Designing a minibinder against a bacterial TetR family regulator

A lone phenylalanine, surrounded by arginines, is the only aromatic residue in the target site considered here. The target is a bacterial TetR family transcriptional regulator, or possibly one domain of it, and the binder is a helical protein of 69 residues. All structures and outcomes are computed predictions of interface quality, untested by experiment.

Target sequence: MATKSQRGPYSKGVARRAEILRVALEAYQTSGRQGPSLRSIAAAAGLTEAGVLHYFGSKDELLVEVLVARDREYAAAHDLTTLDGIWSALAHTTRTPGLIKLFVDMTAAAADPAHPAHAFMRRRTRALLGLIENITGPGHAWQGRILLAAAEGLQIQWLRDPSTDIVGDLRRLAAGLGLPVDD

Starting binder: MKKEKDDEAEKFYEELKELIRELMRVIKKGGSDEEVKELKRKAVRLLFLLELMIDDAEEIIKVFKKLIK

The predicted pose of the binder on its target:
């Protein structure tokens, strides 16, 4: 007897969207720099590409949502009230080269105001500057902006040269800018 | 898409209500340094997630500014 456990169409659709997003994030977490194709994500979710896009609207919107999901996991796992917590989240990114590549690609795409990444990357930058200001106190807005720009640039360099010491260079930069450094 | 954001908003709202309840308890009865630190961590996390998930945060801010004018 299965009639009592059956969900309505809205509830089933929400669960399916969330499952597709989880599958996509996991695929990016386990891929190399090239990342998974939309076709491979759809296959892992048991759908066609069109089926996946039914839930997300476009590939680019799905990919922005993957980055949101990544940041949600980082926010849950790391202490965002300290620079050390932010550094630990950044250090973790080198374990997921597909997500670094996705982040770099979306950062570049965000220059286009019509691209879904535009609003997301603007909100993300504002949020991160707020975190840094909460940690360092007022009067450090430009130093926070430079630190975030350097973090983006160092991830690009890391994709070409994985020996790049992203966190070490950012700690040295923060110290050079007069921000607190927690060893 | 809008339906998924509605579910995320409800989940976020429940977490925010819990944070407010914990804050009111600490204000009324006092709290240890560790309790205050944990509340700060939860609040910072929720604010960060709110900033990431709100599609039109600038429009919401404009509405609030008009309301308090």
């Amino acid at each position: 007897m299965a009639t009592k456990s059956q969900r309505g169409p809205y509830s089933k659709g929400v669960a399916r969207r969330a499952e597709i997003l989880r599958v996509a994030l996991e695929a990016y977490q386990t891929s190399g720099r090239q990342g998974p194709s939309l076709r491979s994500i759809a296959a892992a979710a048991g759908l066609t590409e069109a089926g996946v896009l039914h839930y997300f609207g476009s590939k680019d919107e799905l990919l922005v949502e993957v980055l949101v999901a990544r940041d949600r996991e980082y926010a849950a796992a790391h202490d965002l009230t300290t620079l050390d917590g932010i550094w630990s989240a950044l250090a973790h990114t080198t374990r997921t080269p597909g997500l670094i590549k996705l982040f770099v690609d979306m950062t570049a795409a965000a220059a286009d105001p019509a691209h879904p990444a535009h609003a997301f990357m603007r909100r993300r930058t504002r949020a991160l500057l707020g975190l840094i200001e909460n940690i360092t106190g007022p009067g450090h807005a430009w130093q926070g902006r430079i630190l975030l720009a350097a973090a983006e640039g160092l991830q690009i360099q890391w994709l070409r040269d994985p020996s790049t010491d992203i966190v070490g260079d950012l700690r040295r930069l923060a110290a050079g800018l007069g921000l607190p450094v927690d060893d | 898409m809008k339906k998924e954001k509605d579910d995320e908003a409800e989940k976020f709202y429940e977490e925010l209500k819990e944070l407010i309840r914990e804050l009111m308890r600490v204000i009324k009865k006092g709290g240890s340094d560790e309790e205050v630190k944990e509340l700060k961590r939860k609040a910072v996390r929720l604010l960060f997630l709110l900033e990431l998930m709100i599609d039109d945060a600038e429009e919401i801010i404009k509405v609030f500014k008009k309301l308090i004018k």

Each step alters the working design, the best so far, and is compared with it. Substituted residues always belong to the binder, and the partners they touch belong to the target.

1. Problem: The starting design has no reliable pose, so Glu51, in its second helix, has no assignable contacts. What comes of changing glutamate 51 to arginine? Solution: The variant ranks better and becomes the working design. A pose emerges, with Arg51 resting on the target's Ala127. Arginine's long, flexible stem may suit that small residue, though this hardly explains why a positive charge is favored on an arginine-rich helix.

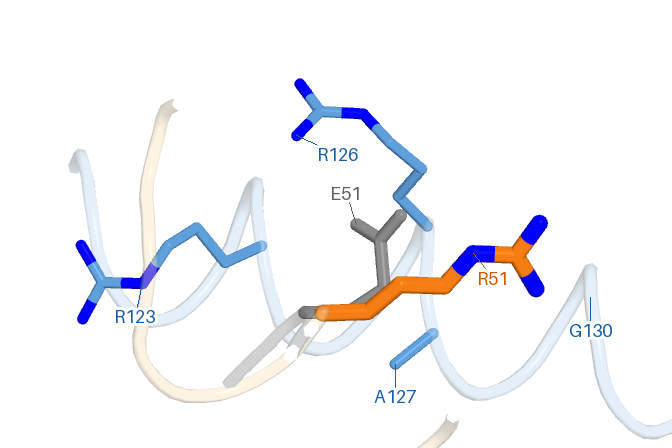
Glutamate 51 to arginine near the target's Arg123, Arg126 and Ala127, with the old side chain gray, the new one orange and target residues blue. Here and below, any dashes link polar atoms that lie close in one sampled model; the discussion ignores those that don't recur across predictions.

2. Problem: Lys11 lies near the like-charged Arg72, Arg41 forms a salt bridge with Asp79, Phe48 nestles among Ala75, Leu80, Ala127, Leu128 and Leu131, and Arg51 touches Ala127. What follows from changing lysine 11 to aspartate, arginine 41 to lysine, phenylalanine 48 to methionine and arginine 51 to glutamate? Solution: The variant ranks far worse and has no dependable pose. Undoing step 1 and removing a ring from a hydrophobic patch are both plausible causes, but these substitutions cannot be separated.

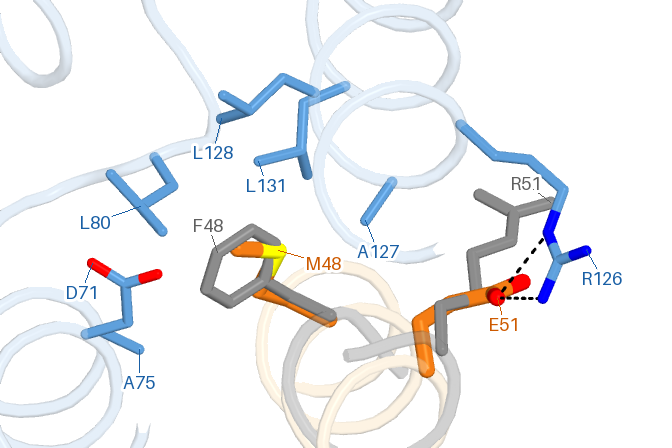
Phenylalanine 48 to methionine and arginine 51 to glutamate, with the target's Leu80, Ala127, Leu128 and Leu131.

3. Problem: In the second helix, Lys40 touches Thr81, while Leu52 lies against Phe120 and Arg124 and makes a backbone hydrogen bond to Arg123. How do lysine 40 to isoleucine and leucine 52 to histidine fare together? Solution: They are predicted to be very harmful, leaving the binder without a settled position. A polar, rigid histidine may fit poorly where leucine sat, although Ile40 could share responsibility.

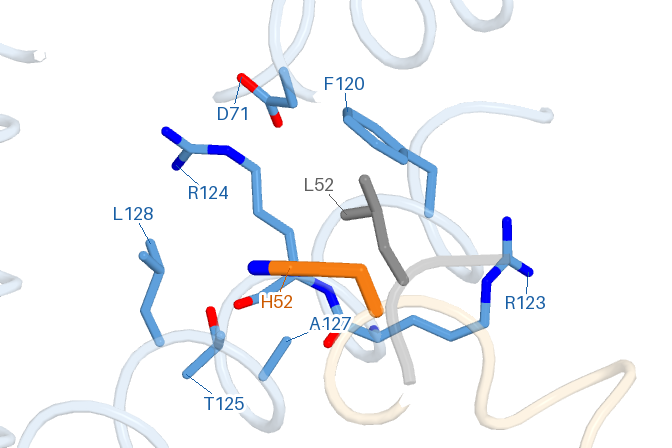
Leucine 52 to histidine, overlaid on the earlier design's pose, near the target's Phe120, Arg123 and Arg124.

4. Problem: Phe12, in the first helix, only grazes Arg72. What is the effect of phenylalanine 12 to leucine? Solution: The modelled interface improves, and Leu12 is kept. It makes no consistent contact with the target, so the contacts do not explain the gain. Leucine may simply sit better within the binder's own helix.

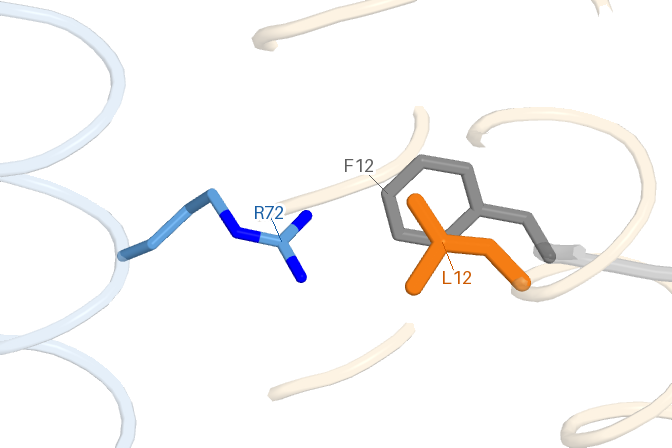
Phenylalanine 12 to leucine beside the target's Arg72.

5. Problem: Met53, at the end of the second helix, leans on Arg72. What does methionine 53 to tyrosine do? Solution: This variant is predicted to bind more tightly and is carried forward. Tyr53 packs against Val68 and hydrogen-bonds to Arg72. Elsewhere the binder's Arg41 reaches Thr81 and its Leu49 reaches Ala75, while its Leu52 loses the backbone bond. Tyrosine probably suits this mixed surface by offering a ring to the valine and a hydroxyl to the arginine.

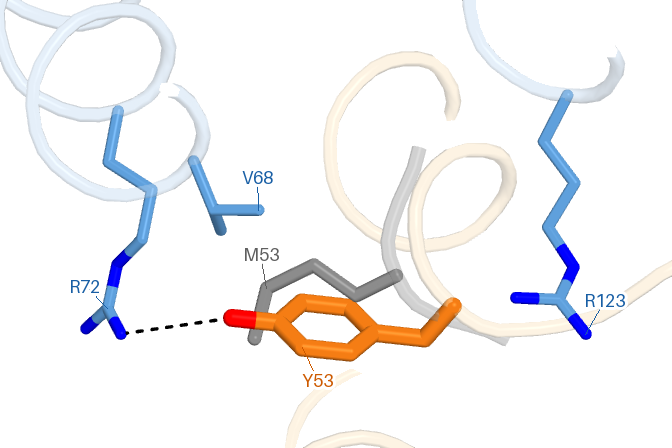
Methionine 53 to tyrosine with the target's Val68 and Arg72.

6. Problem: Asp55, in the loop after the second helix, forms salt bridges with Arg122 and Arg123. How does the design respond to aspartate 55 to glutamate? Solution: It ranks worse, so aspartate stays. Glu55 bridges only to Arg123, and the binder's Arg41 and Leu49 lose the contacts they just gained. The charge is unchanged, so the longer side chain may be shifting how this particular design sits.

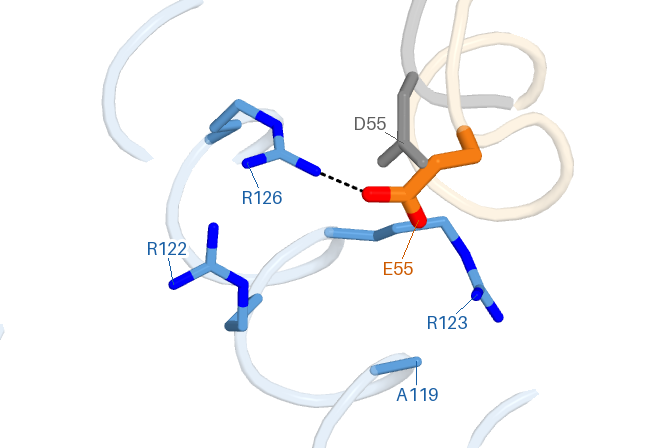
Aspartate 55 to glutamate near the target's Arg122, Arg123 and Arg126.

7. Problem: Phe48 sits among Ala75, Leu80, Ala127, Leu128 and Leu131. What happens on changing phenylalanine 48 to arginine? Solution: The modelled interface deteriorates sharply, and no trustworthy pose remains. These alanines and leucines offer nothing to balance a charge, and the flat hydrophobic ring that probably fills the space between them is gone.

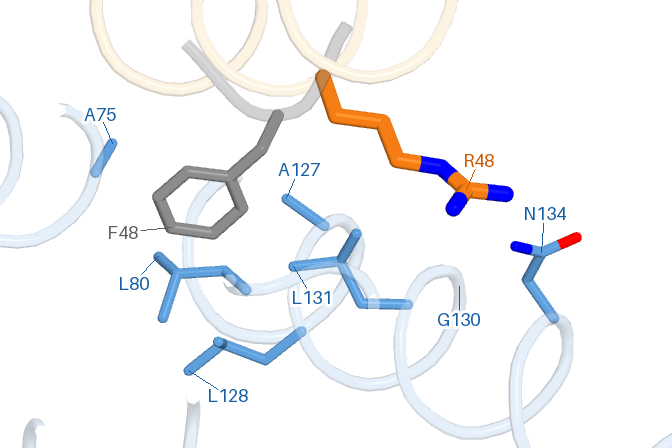
Phenylalanine 48 to arginine amid the target's Ala75, Leu80, Ala127, Leu128 and Leu131.

8. Problem: Asp55 still pairs with Arg122 and Arg123. What is the result of aspartate 55 to asparagine? Solution: The variant is far inferior by the score. Asn55 touches Arg123 and hydrogen-bonds to Arg126, but the salt bridges disappear. Since the two side chains are nearly the same shape, negative charge is probably what this arginine cluster needs.

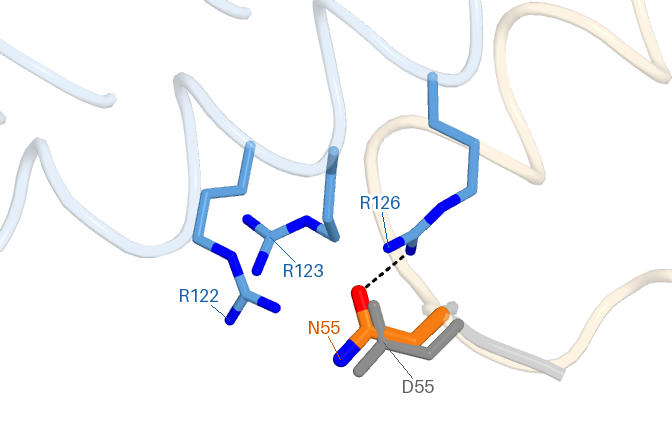
Aspartate 55 to asparagine with the target's Arg122, Arg123 and Arg126.

9. Problem: Lys5, early in the first helix, makes a salt bridge with the target's Glu65. Where does lysine 5 to asparagine leave the design? Solution: It ranks about the same, and Lys5 is retained. Asn5 hydrogen-bonds to the same glutamate, while the binder's Glu4 loses its salt bridge to Arg17. These peripheral charge pairs seem to contribute little, perhaps because water competes for them.

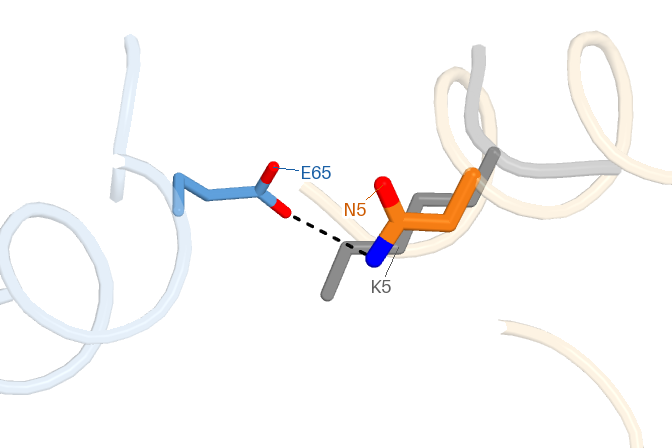
Lysine 5 to asparagine beside the target's Glu65.

10. Problem: Tyr53 rests on Val68 and hydrogen-bonds to Arg72. What comes of tyrosine 53 to tryptophan? Solution: The variant is predicted to bind much more weakly. Trp53 keeps the contact with Val68 but loses the hydrogen bond, and the binder's Leu49 leaves Ala75. Tryptophan is bulkier and has no hydroxyl to accept a bond from arginine, and either difference could matter.

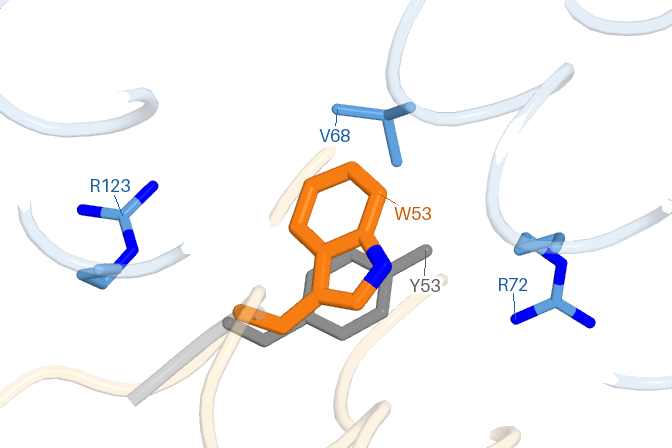
Tyrosine 53 to tryptophan near the target's Val68 and Arg72.

11. Problem: Phe48 remains in its patch of alanines and leucines. How does phenylalanine 48 to leucine compare? Solution: It ranks far worse, with no reliable pose. Leucine is hydrophobic too, so that property alone is not enough. The size and flatness of the ring are probably needed to span the patch from Ala75 to Leu131.

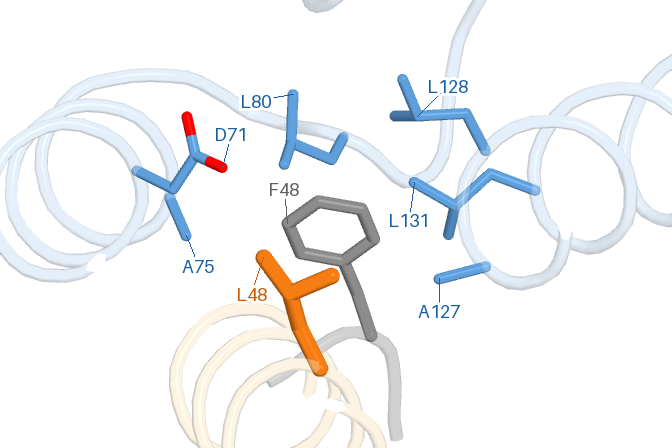
Phenylalanine 48 to leucine amid the target's Ala75, Leu80, Ala127, Leu128 and Leu131.

12. Problem: In the second helix, Leu39 has no regular target partner, and Val44 touches Leu80 and Thr81 in a target loop. What do leucine 39 to isoleucine and valine 44 to threonine do together? Solution: The pair is predicted to be harmful and is dropped. Ile39 stays off the interface and Thr44 keeps valine's partners, while the binder's Glu4 and Lys5 lose their salt bridges. These contacts give no clear explanation, and neither substitution can be singled out.

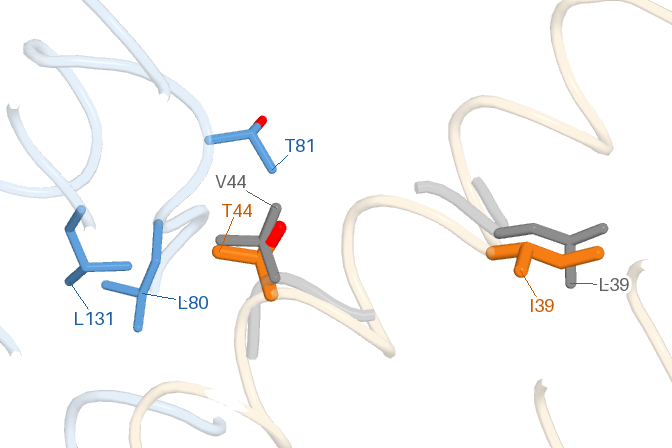
Valine 44 to threonine and leucine 39 to isoleucine, with the target's Leu80, Thr81 and Leu131.

13. Problem: Arg51 lies on Ala127, close to the like-charged Arg126. What follows from arginine 51 to tyrosine? Solution: The modelled interface deteriorates greatly. Tyr51 packs against both residues, but the binder's Ile68, in the third helix, loses touch with Asn134. A stiff ring may wedge that side away from the target, where flexible arginine can adapt. Removing an apparent repulsion does not guarantee a gain.

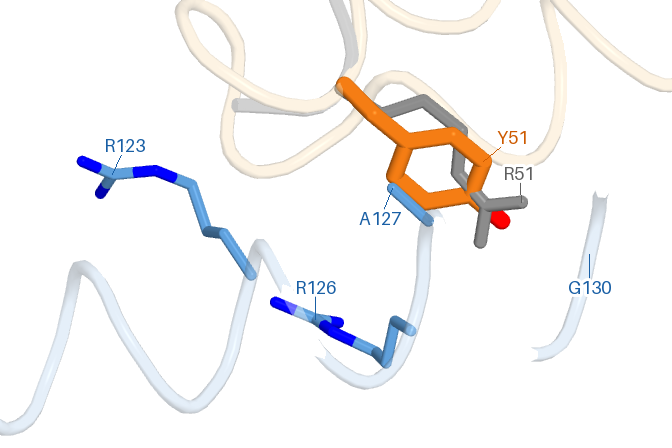
Arginine 51 to tyrosine near the target's Arg126, Ala127 and Gly130.

14. Problem: Leu49, in the second helix, contacts Arg72 and Ala75. What is the effect of leucine 49 to asparagine? Solution: The substitution is predicted to be harmless but no gain, so the working design is unchanged. Asn49 touches only Arg72, while the binder's Arg45 picks up Ala76. Unlike its neighbor Phe48, this residue apparently need not be hydrophobic.

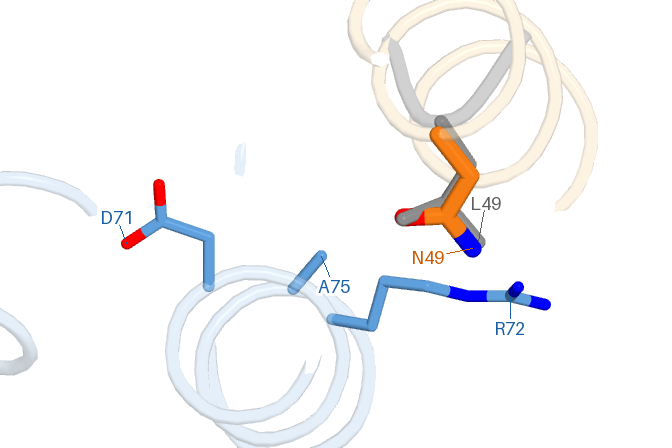
Leucine 49 to asparagine with the target's Asp71, Arg72 and Ala75.

15. Problem: Glu4 touches Val14 and pairs with Arg17, Arg41 pairs with Asp79 and touches Thr81, Leu49 contacts Arg72 and Ala75, and Ala57, in the loop, has no lasting partner. What happens with glutamate 4 to proline, arginine 41 to lysine, leucine 49 to asparagine and alanine 57 to proline? Solution: The combination is superior by the score and is adopted whole. Pro4 rests on Arg17, Lys41 keeps the Asp79 bridge, Asn49 touches Arg72, and Pro57 stays clear of the target. The binder's Leu12 and Tyr53 now pack against Arg72, and its Arg45 against Ala76. The prolines may stiffen the backbone usefully, but no single substitution can be credited.

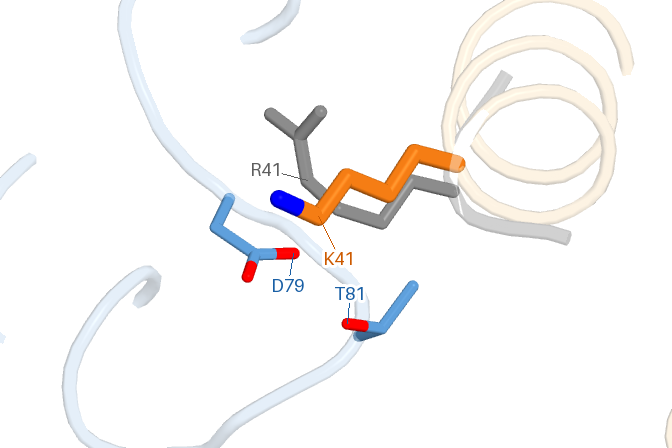
Arginine 41 to lysine beside the target's Asp79 and Thr81.

16. Problem: Val44 touches Leu80 and Thr81, and Asp55 now bridges only to Arg123. How do valine 44 to threonine and aspartate 55 to glutamate fare in this design? Solution: Together they are predicted to be helpful, and both are kept. Thr44 retains valine's partners, and Glu55 forms salt bridges with Arg122 and Arg126. Each appeared in an inferior variant earlier, so context seems to matter. Pro57 may have repositioned the loop to suit glutamate's reach, though the credit cannot be divided.

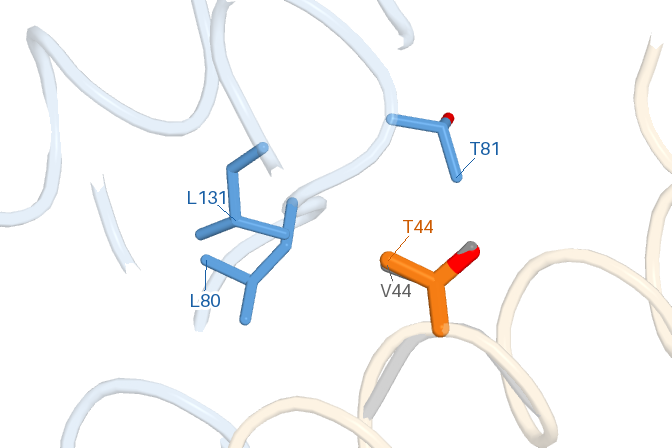
Valine 44 to threonine with the target's Leu80, Thr81 and Leu131.

17. Problem: Leu52 lies against Val68 and Arg124 and bonds through its backbone to Arg123, while Lys65, in the third helix, pairs with Glu133. What results from leucine 52 to phenylalanine and lysine 65 to glycine? Solution: The variant ranks far worse and can no longer be placed with confidence. The ring may crowd leucine's niche, while glycine removes a salt bridge and may loosen the helix. Either could be responsible.

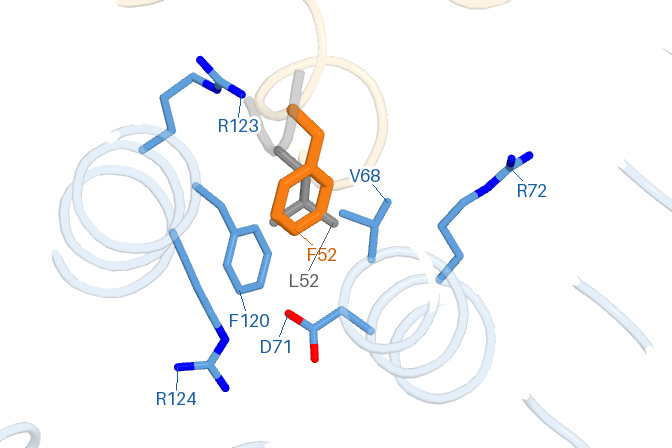
Leucine 52 to phenylalanine near the target's Val68, Phe120, Arg123 and Arg124.

The best design is the one from step 16, which ranks far better than the start and has a confidently predicted interface. It carries Pro4, Leu12, Lys41, Thr44, Asn49, Arg51, Tyr53, Glu55 and Pro57.

Final binder: MKKPKDDEAEKLYEELKELIRELMRVIKKGGSDEEVKELKKKATRLLFNLRLYIEDPEEIIKVFKKLIK

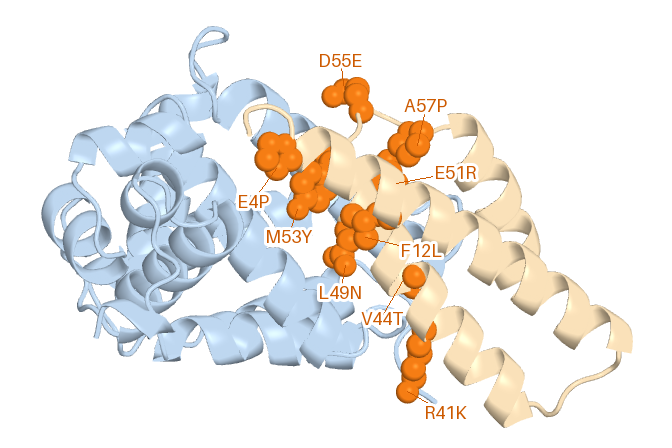
The final complex, with the target pale blue, the binder pale orange and side chains that differ from the start shown as orange spheres.

Against this target, the predictions favor a helix that sets Phe48 among the target's Ala75, Leu80, Ala127, Leu128 and Leu131. Next to it, they favor a flexible Arg51 over the target's Ala127, and Tyr53 to cover the target's Val68 and hydrogen-bond to its Arg72. Binder position 55 needs an acid facing the target's Arg122, Arg123 and Arg126, with the preferred length apparently depending on the surrounding design. Leu52 is prudently kept, although it was never replaced alone.

At the rim, the binder's Lys41 and Lys65 pair with the target's Asp79 and Glu133, and its Glu8 and Asp56 with the target's Arg72 and Arg126, though the worth of these pairs was not isolated. Binder positions 5 and 49 tolerate asparagine. The predictions argue against leucine or arginine at binder position 48, glutamate or tyrosine at 51, tryptophan at 53 and a neutral amide at 55.